The surface covered by this antibody Fv on the LytTR family transcriptional regulator of Oenococcus sicerae consists mostly of loops, bordered by strand residues and a helix near the C-terminus. It presents a mixture of charged, polar and hydrophobic side chains.

Target: MKIEFQKNLQLADDEISIVVQAAKKTLEVSHLIDYLAKFGQNHADILPIKSDDRILMVRAATIIKVEVGRNSLMVYSTQDNFSVNERLYKFKERFDQDNFIQISKSTMINIDHLLSLEDSFSGTMTAILTGQIKANVSRKYLADLAKRLGL

Starting design: VH: EVQLVESGGALVQPGRSLRLSCAASGFTLSDYIMHWVRQAPGKGLEWVSGIGSRIPLTGYADSVKGRFTISRDNAKNSLYLQVNSLRAEDTALYYCVKINIEKLPGGPRVFVMDYWGQGTLVTVSS VL: DIVMTQFPLSLPVTPGEPASISCRSSQSLVDVDGDNDLDWYLQKPGQSPQLLIYLASDRFSGVPDRFSGSGSGTDFTLKISRVEAEDVGVYYCMQTYRGPTFGQGTRLEIK

Backbone model:
Amino acid sequence: MKIEFQKNLQLADDEISIVVQAAKKTLEVSHLIDYLAKFGQNHADILPIKSDDRILMVRAATIIKVEVGRNSLMVYSTQDNFSVNERLYKFKERFDQDNFIQISKSTMINIDHLLSLEDSFSGTMTAILTGQIKANVSRKYLADLAKRLGL
Amino acid sequence: EVQLVESGGALVQPGRSLRLSCAASGFTLSDYIMHWVRQAPGKGLEWVSGIGSRIPLTGYADSVKGRFTISRDNAKNSLYLQVNSLRAEDTALYYCVKINIEKLPGGPRVFVMDYWGQGTLVTVSS
Amino acid sequence: DIVMTQFPLSLPVTPGEPASISCRSSQSLVDVDGDNDLDWYLQKPGQSPQLLIYLASDRFSGVPDRFSGSGSGTDFTLKISRVEAEDVGVYYCMQTYRGPTFGQGTRLEIK
């Protein structure tokens, strides 16, 4: 097994990208991928994210929004957007910090990236996030968001 | 026991100003979103203004924007509506409304206009 | 603003018979989760308004089973399965999808 460090300046300072290369995906390769995916679970600020045959080590602070797609989650970050084959409630459990809040059945946001809320005193609101990303807050989730923000 | 007691309504000439008050008891007013809703005599209901709980985020109906100002005094546990440049169409009974949370089966929580005061009457007449 | 239109404006009913009140919005009230942001109120004679139904179909605590709400998008209905004398008053629909607006009201009266 060969292990190399490669400098990649497009990554954030505490972001790690791991690529496992093999002739085929054996049971041993799958065990290694599972082991690497668990590595970051002891560090609340770093999330190991499986994407195809890669594991992305992503800082929680760079995540802006997570949306349910057709067959996967779409993660919006300050660096890149990527998909995750995981249910939203499972993905949310991986966060140790209370910076992430669900705002609808299909969407979770990082409050540290919340810039503004539009449509005051509506039963629904639009959250404006970092990078002009928008997210719709549904009526069943608005009360919890408002409580968290002191509204 | 929750109570909302509105006051400050009067008979006034067009162009005058009033300050409407709503004294709250039985709860801490700053923990809740509060609204003003009015009803012209023999007419329907019209939302006027709202104020957020701890952060005083405010909103206004287009018909009163720029003329009315909602505020609160947490030490007096009271809500206010400053009504300026009054017009005949502002003649109404003004209700103070407490926004509460209704819990749904399965855990979701929604804001509802739960508790209304008795109202204070503003009459604008020359 | 979202315009709310009620039909009929006056509804005379014989006690024990059903009643139906329609509400139409100028735009859809469906949120991202598919829920309808439409509430129903009753103002009995000489009283402040009381909440009956929220989210188009959910009964508020203490509201009798004879009250039900239905509809989606722009068209909503409040039904009373058997009208009682205490049901007399003015019924309002209200949207809170944007800044709140009320319908003009439906006066329910006993014949």
């Amino acid at each position: 097994m060969k292990i190399e460090f490669q400098k990649n300046l497009q990554l954030a300072d505490d972001e790690i990208s791991i690529v496992v290369q093999a002739a085929k995906k054996t049971l041993e390769v799958s065990h290694l991928i599972d082991y690497l995916a668990k590595f970051g679970q002891n560090h609340a600020d770093i999330l190991p994210i499986k994407s195809d045959d890669r594991i992305l080590m992503v800082r929680a602070a760079t995540i802006i929004k997570v949306e349910v797609g057709r067959n996967s989650l779409m993660v919006y970050s300050t660096q890149d957007n990527f998909s995750v084959n995981e249910r939203l409630y499972k993905f949310k459990e991986r966060f140790d910090q209370d910076n992430f809040i669900q705002i609808s059945k299909s969407t979770m946001i990082n409050i540290d990236h919340l810039l503004s809320l539009e449509d005051s005193f509506s039963g629904t609101m639009t959250a404006i996030l970092t990078g002009q990303i928008k997210a719709n807050v549904s009526r069943k989730y608005l009360a919890d968001l408002a409580k968290r923000l002191g509204l | 026991e929750v109570q909302l007691v509105e006051s400050g309504g009067a008979l006034v000439q067009p162009g005058r100003s009033l300050r409407l008050s709503c004294a709250a008891s039985g709860f801490t007013l700053s923990d809740y979103i509060m609204h003003w809703v009015r009803q012209a005599p023999g007419k329907g209901l019209e939302w006027v203004s709202g104020i957020g709980s701890r952060i005083p985020l405010t909103g206004y109906a287009d018909s009163v924007k720029g003329r009315f100002t909602i505020s609160r005094d947490n030490a007096k546990n009271s809500l206010y509506l400053q009504v300026n440049s009054l017009r005949a169409e502002d003649t109404a009974l003004y209700y103070c409304v407490k926004i509460n949370i209704e819990k749904l089966p399965g855990g979701p929580r929604v804001f509802v206009m739960d508790y209304w005061g008795q109202g204070t009457l503003v009459t604008v007449s020359s | 603003d979202i315009v709310m239109t009620q039909f009929p404006l006056s509804l005379p009913v014989t006690p024990g018979e059903p009643a139906s009140i329609s509400c139409r919005s100028s735009q859809s009230l469906v949120d991202v989760d598919g829920d309808n942001d439409l509430d129903w109120y009753l103002q009995k004679p000489g009283q402040s308004p009381q909440l009956l139904i929220y989210l188009a179909s959910d009964r508020f605590s203490g509201v009798p089973d004879r009250f039900s709400g239905s509809g989606s998008g722009t068209d909503f209905t409040l039904k009373i399965s058997r009208v009682e004398a205490e049901d007399v008053g003015v019924y309002y629909c209200m949207q809170t999808y944007r800044g709140p607006t009320f319908g003009q009201g439906t006066r329910l009266e006993i014949k």

Numbering is sequential along each chain. Binder residues are marked VH or VL, and unmarked residues belong to the target. All structures and binding changes are computed predictions rather than measurements.

Round 1 makes two edits, G to Y at VH position 52 and R to K at VL position 98, which enhance predicted affinity. Where glycine only grazed F121, the tyrosine ring lies against F121, M125 and L151, plausibly covering an exposed hydrophobic patch. The lysine exchanges the arginine's hydrogen bond to T124 for a salt bridge with D119. Either could account for the gain, and both enter the working design.

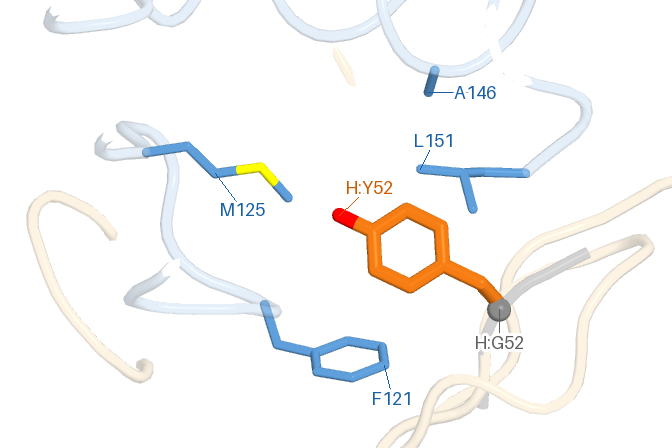
G to Y at VH position 52 beside F121, M125, A146 and L151, with the old residue gray, the new one orange and the target blue. Dashes in these pictures mark polar contacts in a single prediction; the text goes by what most predictions agree on, which may be fewer bonds.

In round 2, S to A at VH position 53 and G to R at VL position 99 make the modelled interaction stronger. Alanine gives up a hydrogen bond to the L151 backbone, but VL R99 makes a backbone hydrogen bond to S122, and VH Y52 gains one to the F121 backbone. A better hold on this loop may outweigh the loss. Both edits are kept.

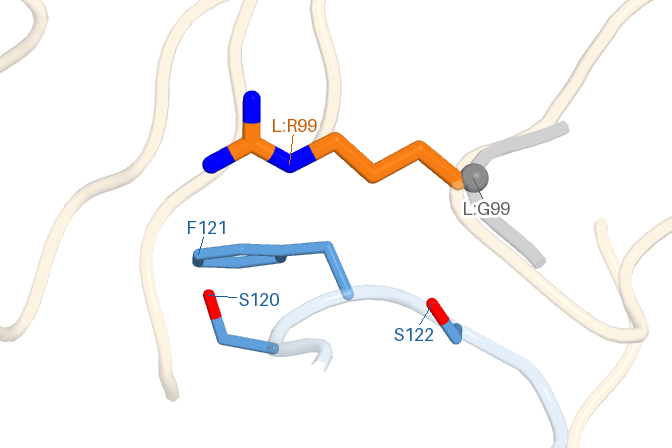
G to R at VL position 99, with S120, F121 and S122.

Round 3 combines R to N at VH position 54, D to N at VL position 37 and T to V at VL position 96. Predicted affinity is improved. VH position 54 remains peripheral. Both VL residues still rest against R139, although VL N37 forfeits a salt bridge to it and VL V96 loses a side-chain hydrogen bond to G123 while keeping the backbone one. Nearby, VL R99 gains hydrogen bonds to S120, which may compensate. All three edits carry forward.

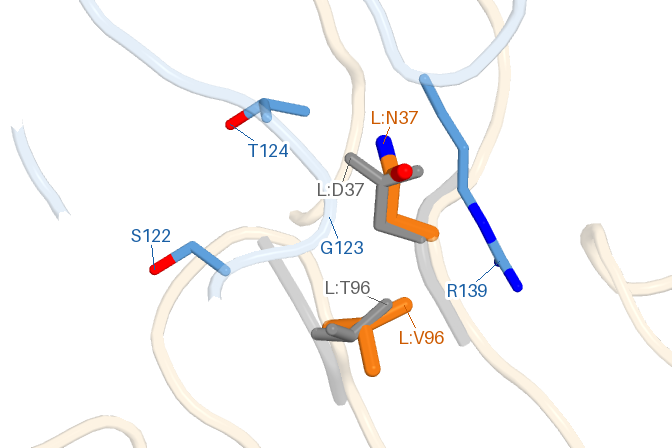
T to V at VL position 96 and D to N at VL position 37, with G123, T124 and R139.

Round 4 edits VH alone: H to Y at position 35, Y to W at position 52 and R to Y at position 109. The computed verdict is worse binding, so the working design stands. VH Y35 presses on F121 and VH W52 reaches M125 and A146, but the hydrogen bond to F121, the salt bridge to D144 and the bonds from VL R99 to S120 disappear. Extra aromatic packing apparently does not repay these losses.

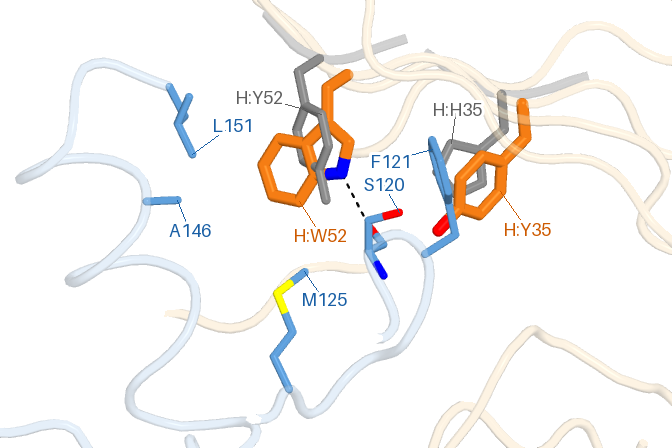
Y to W at VH position 52 and H to Y at VH position 35, with S120, F121 and M125.

In round 5, I to R at VH position 55 and D to A at VL position 39 greatly reduce predicted affinity and are dropped. The arginine reaches L151, but alanine cannot replace the aspartate's salt bridge to R139. The pose shifts, and VH Y52 loses its hydrogen bond to F121.

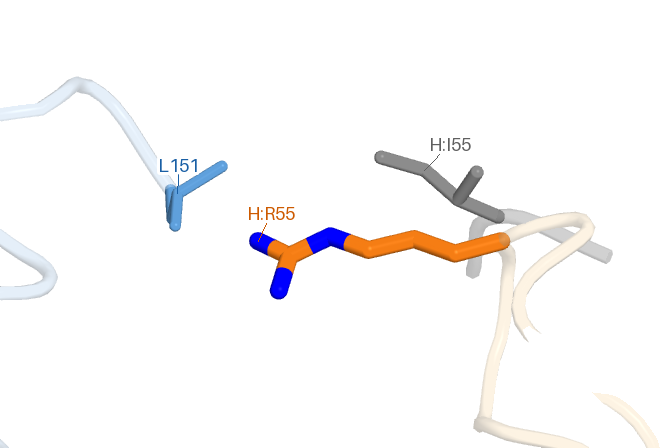
I to R at VH position 55 near L151, with the old binder laid onto the new pose.

Round 6 brings L to I at VH position 57, D to G at VL position 31 and D to N at VL position 35. The modelled interaction is far weaker, and none is kept. The variant cannot be placed reliably, so its contacts are unknown. The aspartates had supplied a hydrogen bond to the R139 backbone and a salt bridge to K140, whose removal is a plausible cause.

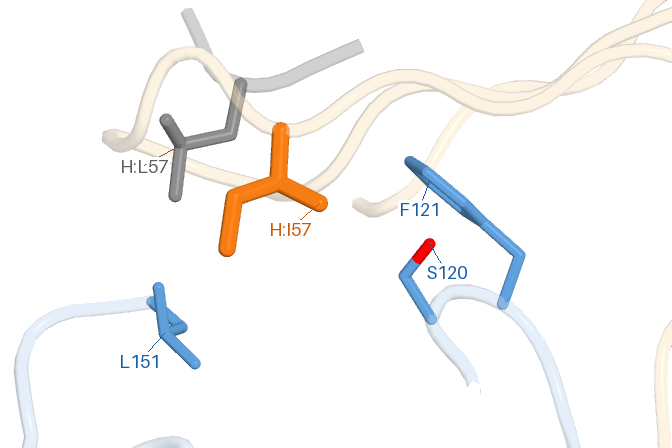
L to I at VH position 57 near F121 and L151, with the variant laid onto the earlier pose.

With Y to V at VH position 52 and D to A at VL position 35 in round 7, expected affinity is compromised, and the pair is discarded. Valine still meets F121 but lacks the reach for S120 and L151 and has no hydroxyl for hydrogen bonding. Alanine abandons the K140 salt bridge.

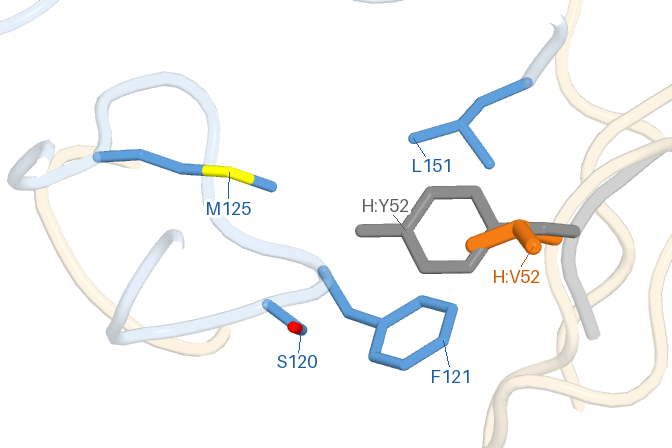
Y to V at VH position 52, with S120, F121 and L151.

Round 8 pairs D to N at VL position 33 with V to A at VL position 96. Predicted binding worsens sharply, and neither stays. Asparagine preserves the hydrogen bonds to K105 and S138, while alanine no longer rests on R139 and VL R99 releases S120. These modest changes do not fully explain the drop; lost negative charge near the target's lysines may contribute.

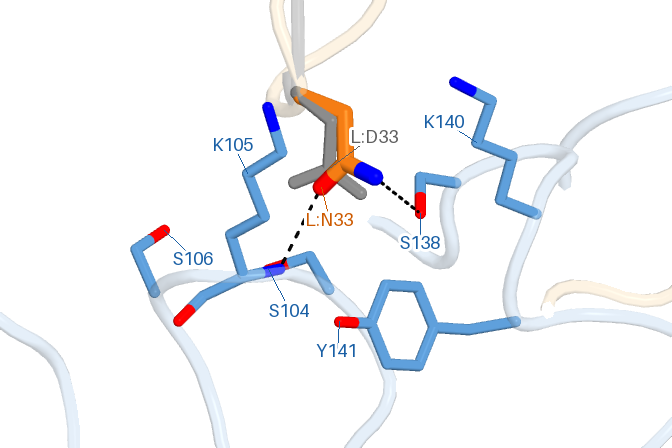
D to N at VL position 33, with S104, K105, S138 and Y141.

In round 9, Y to W at VH position 52 and F to A at VH position 111 reduce predicted affinity and are set aside. Tryptophan again packs more widely, and again the bonds from VL R99 to S120 vanish. Alanine retains the backbone hydrogen bond to R139 but leaves L142, A143 and A146 without the phenyl ring, probably loosening the hold on the helix.

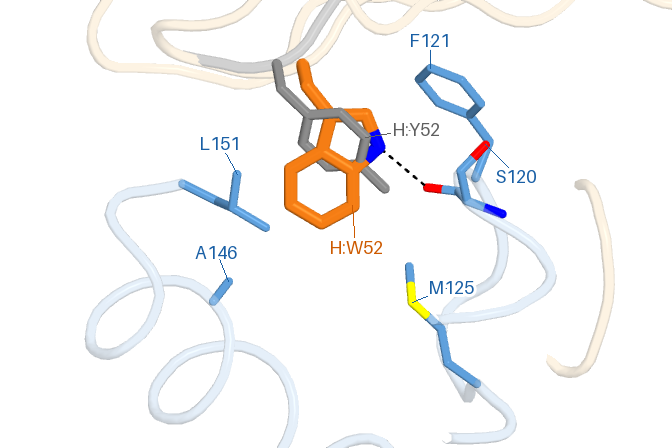
Y to W at VH position 52, with F121, M125, A146 and L151.

Round 10 introduces Y to D at VH position 52, D to I at VL position 35 and K to L at VL position 98. The computed interaction is much weaker than that of the working design, which stays. The salt bridges to K140 and D119 go, and VH D52 sits near D119, where like charges probably repel. The pose moves, and VH R109 parts from D144.

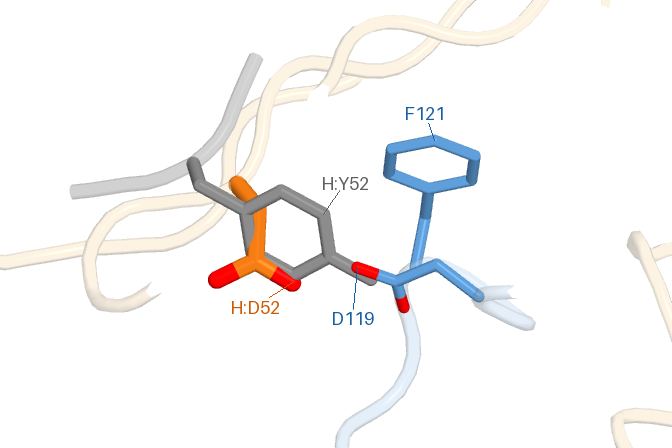
Y to D at VH position 52 near D119 and F121, with the old binder laid onto the new pose.

For G to S at VH position 50 and N to L at VL position 37 in round 11, predicted affinity is severely compromised, and both are rejected. Leucine contacts R139 as asparagine did, though it may suit that charged group poorly. Serine now presses on F121, while VH I33 and VH W47 lose their packing there and VH Y52 its hydrogen bond, which suggests crowding.

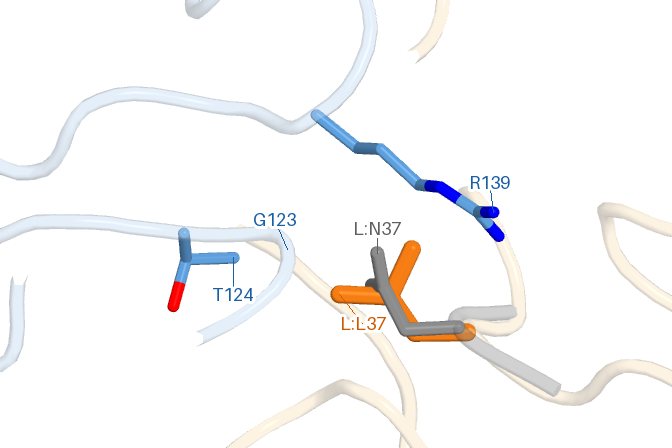
N to L at VL position 37, with G123, T124 and R139.

Round 12 edits VL alone: D to F at position 35, K to Q at position 98 and R to P at position 99. Modelled binding is far worse, so none carries forward. Phenylalanine lies against K105 and K140 but offers no countercharge, glutamine loses the D119 salt bridge, and proline loses the hydrogen bonds to S120 and S122.

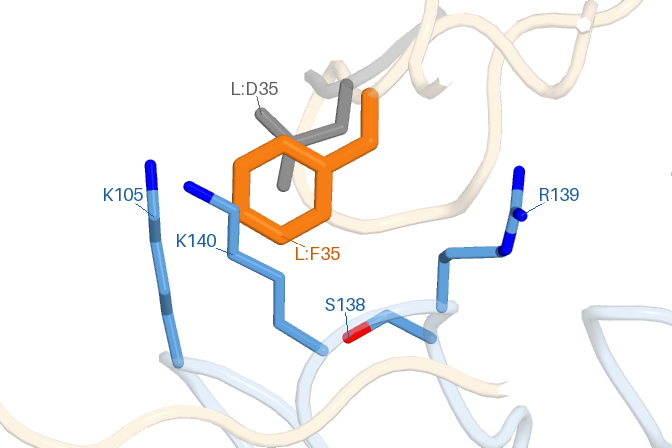
D to F at VL position 35, with K105, R139 and K140.

In round 13, G to Y at VH position 50 and D to Y at VL position 35 greatly reduce expected affinity and are dropped. No dependable pose emerges to explain why. Crowding at F121 and loss of the K140 salt bridge are both plausible.

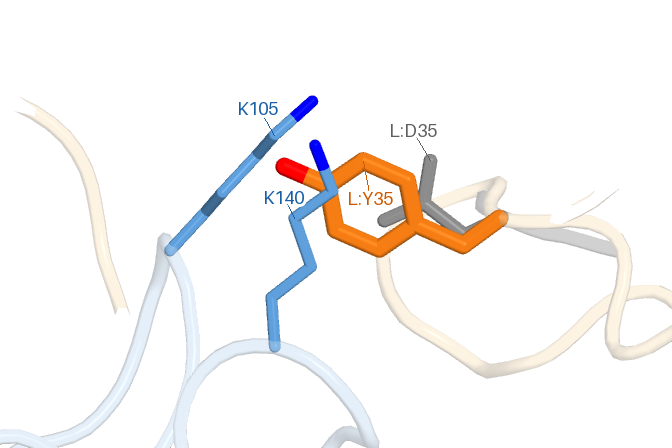
D to Y at VL position 35, with K105 and K140.

Round 14 combines R to Y at VH position 109, F to S at VH position 111 and D to N at VL position 31. The predicted interaction is much weaker, and the working design is unchanged. Each edit removes something: tyrosine the D144 salt bridge, serine the packing on the helix, and asparagine a hydrogen bond to the R139 backbone.

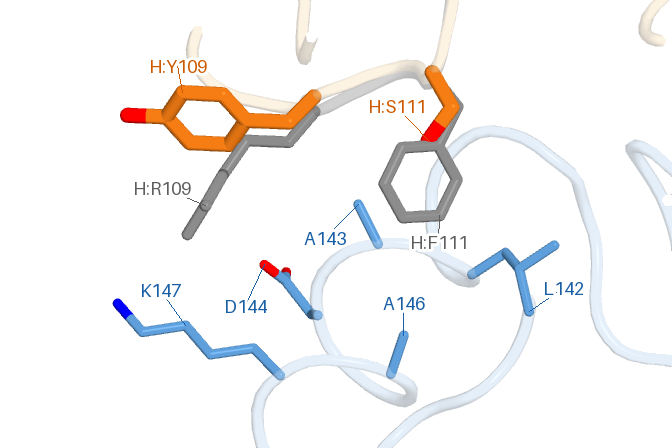
R to Y at VH position 109 and F to S at VH position 111, with L142, A143, D144 and A146.

With V to D at VH position 110 and V to Q at VL position 96 in round 15, computed affinity is heavily compromised, and neither is retained. Aspartate forms a salt bridge to R139, but at the expense of valine's packing on R139 and K140. Glutamine loses the backbone hydrogen bond to G123. The new charge pair seems unable to offset a poorer fit.

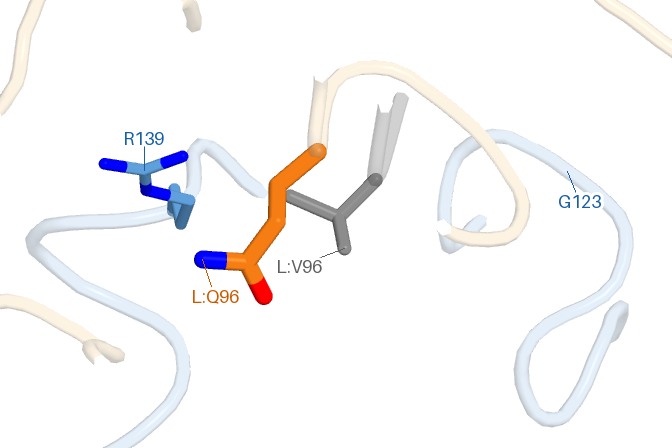
V to Q at VL position 96, with G123 and R139.

The best design is the one reached in round 3, with a confidently modelled interface and far better predicted binding than the start. It carries VH Y52, VH A53, VH N54, VL N37, VL V96, VL K98 and VL R99.

Final design: VH: EVQLVESGGALVQPGRSLRLSCAASGFTLSDYIMHWVRQAPGKGLEWVSGIYANIPLTGYADSVKGRFTISRDNAKNSLYLQVNSLRAEDTALYYCVKINIEKLPGGPRVFVMDYWGQGTLVTVSS VL: DIVMTQFPLSLPVTPGEPASISCRSSQSLVDVDGDNNLDWYLQKPGQSPQLLIYLASDRFSGVPDRFSGSGSGTDFTLKISRVEAEDVGVYYCMQVYKRPTFGQGTRLEIK

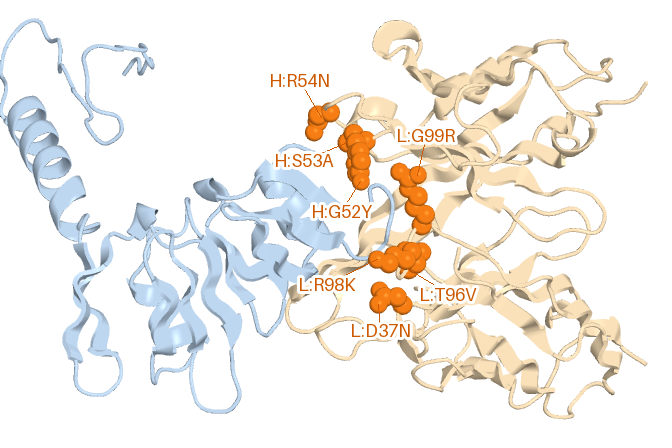
The final complex, with the target pale blue, the binder pale orange and the changed side chains as orange spheres.

Because every round combines edits, the preferences of single positions remain inferences. Along the loop from D119 to T124, the predictions favor tyrosine at VH position 52, which both packs and hydrogen bonds at F121, together with VL K98 opposite D119 and VL R99 bonding to S120 and S122. Around K105, R139 and K140, they favor aspartates at VL positions 31, 33, 35 and 39, a polar VL N37, and compact valines at VL position 96 and VH position 110. On the helix, they favor the ring of VH F111 and the positive charge of VH R109 facing D144. They disfavor enlarging VH G50, placing an acid near D119, and surrendering established salt bridges or hydrogen bonds for hydrophobic bulk.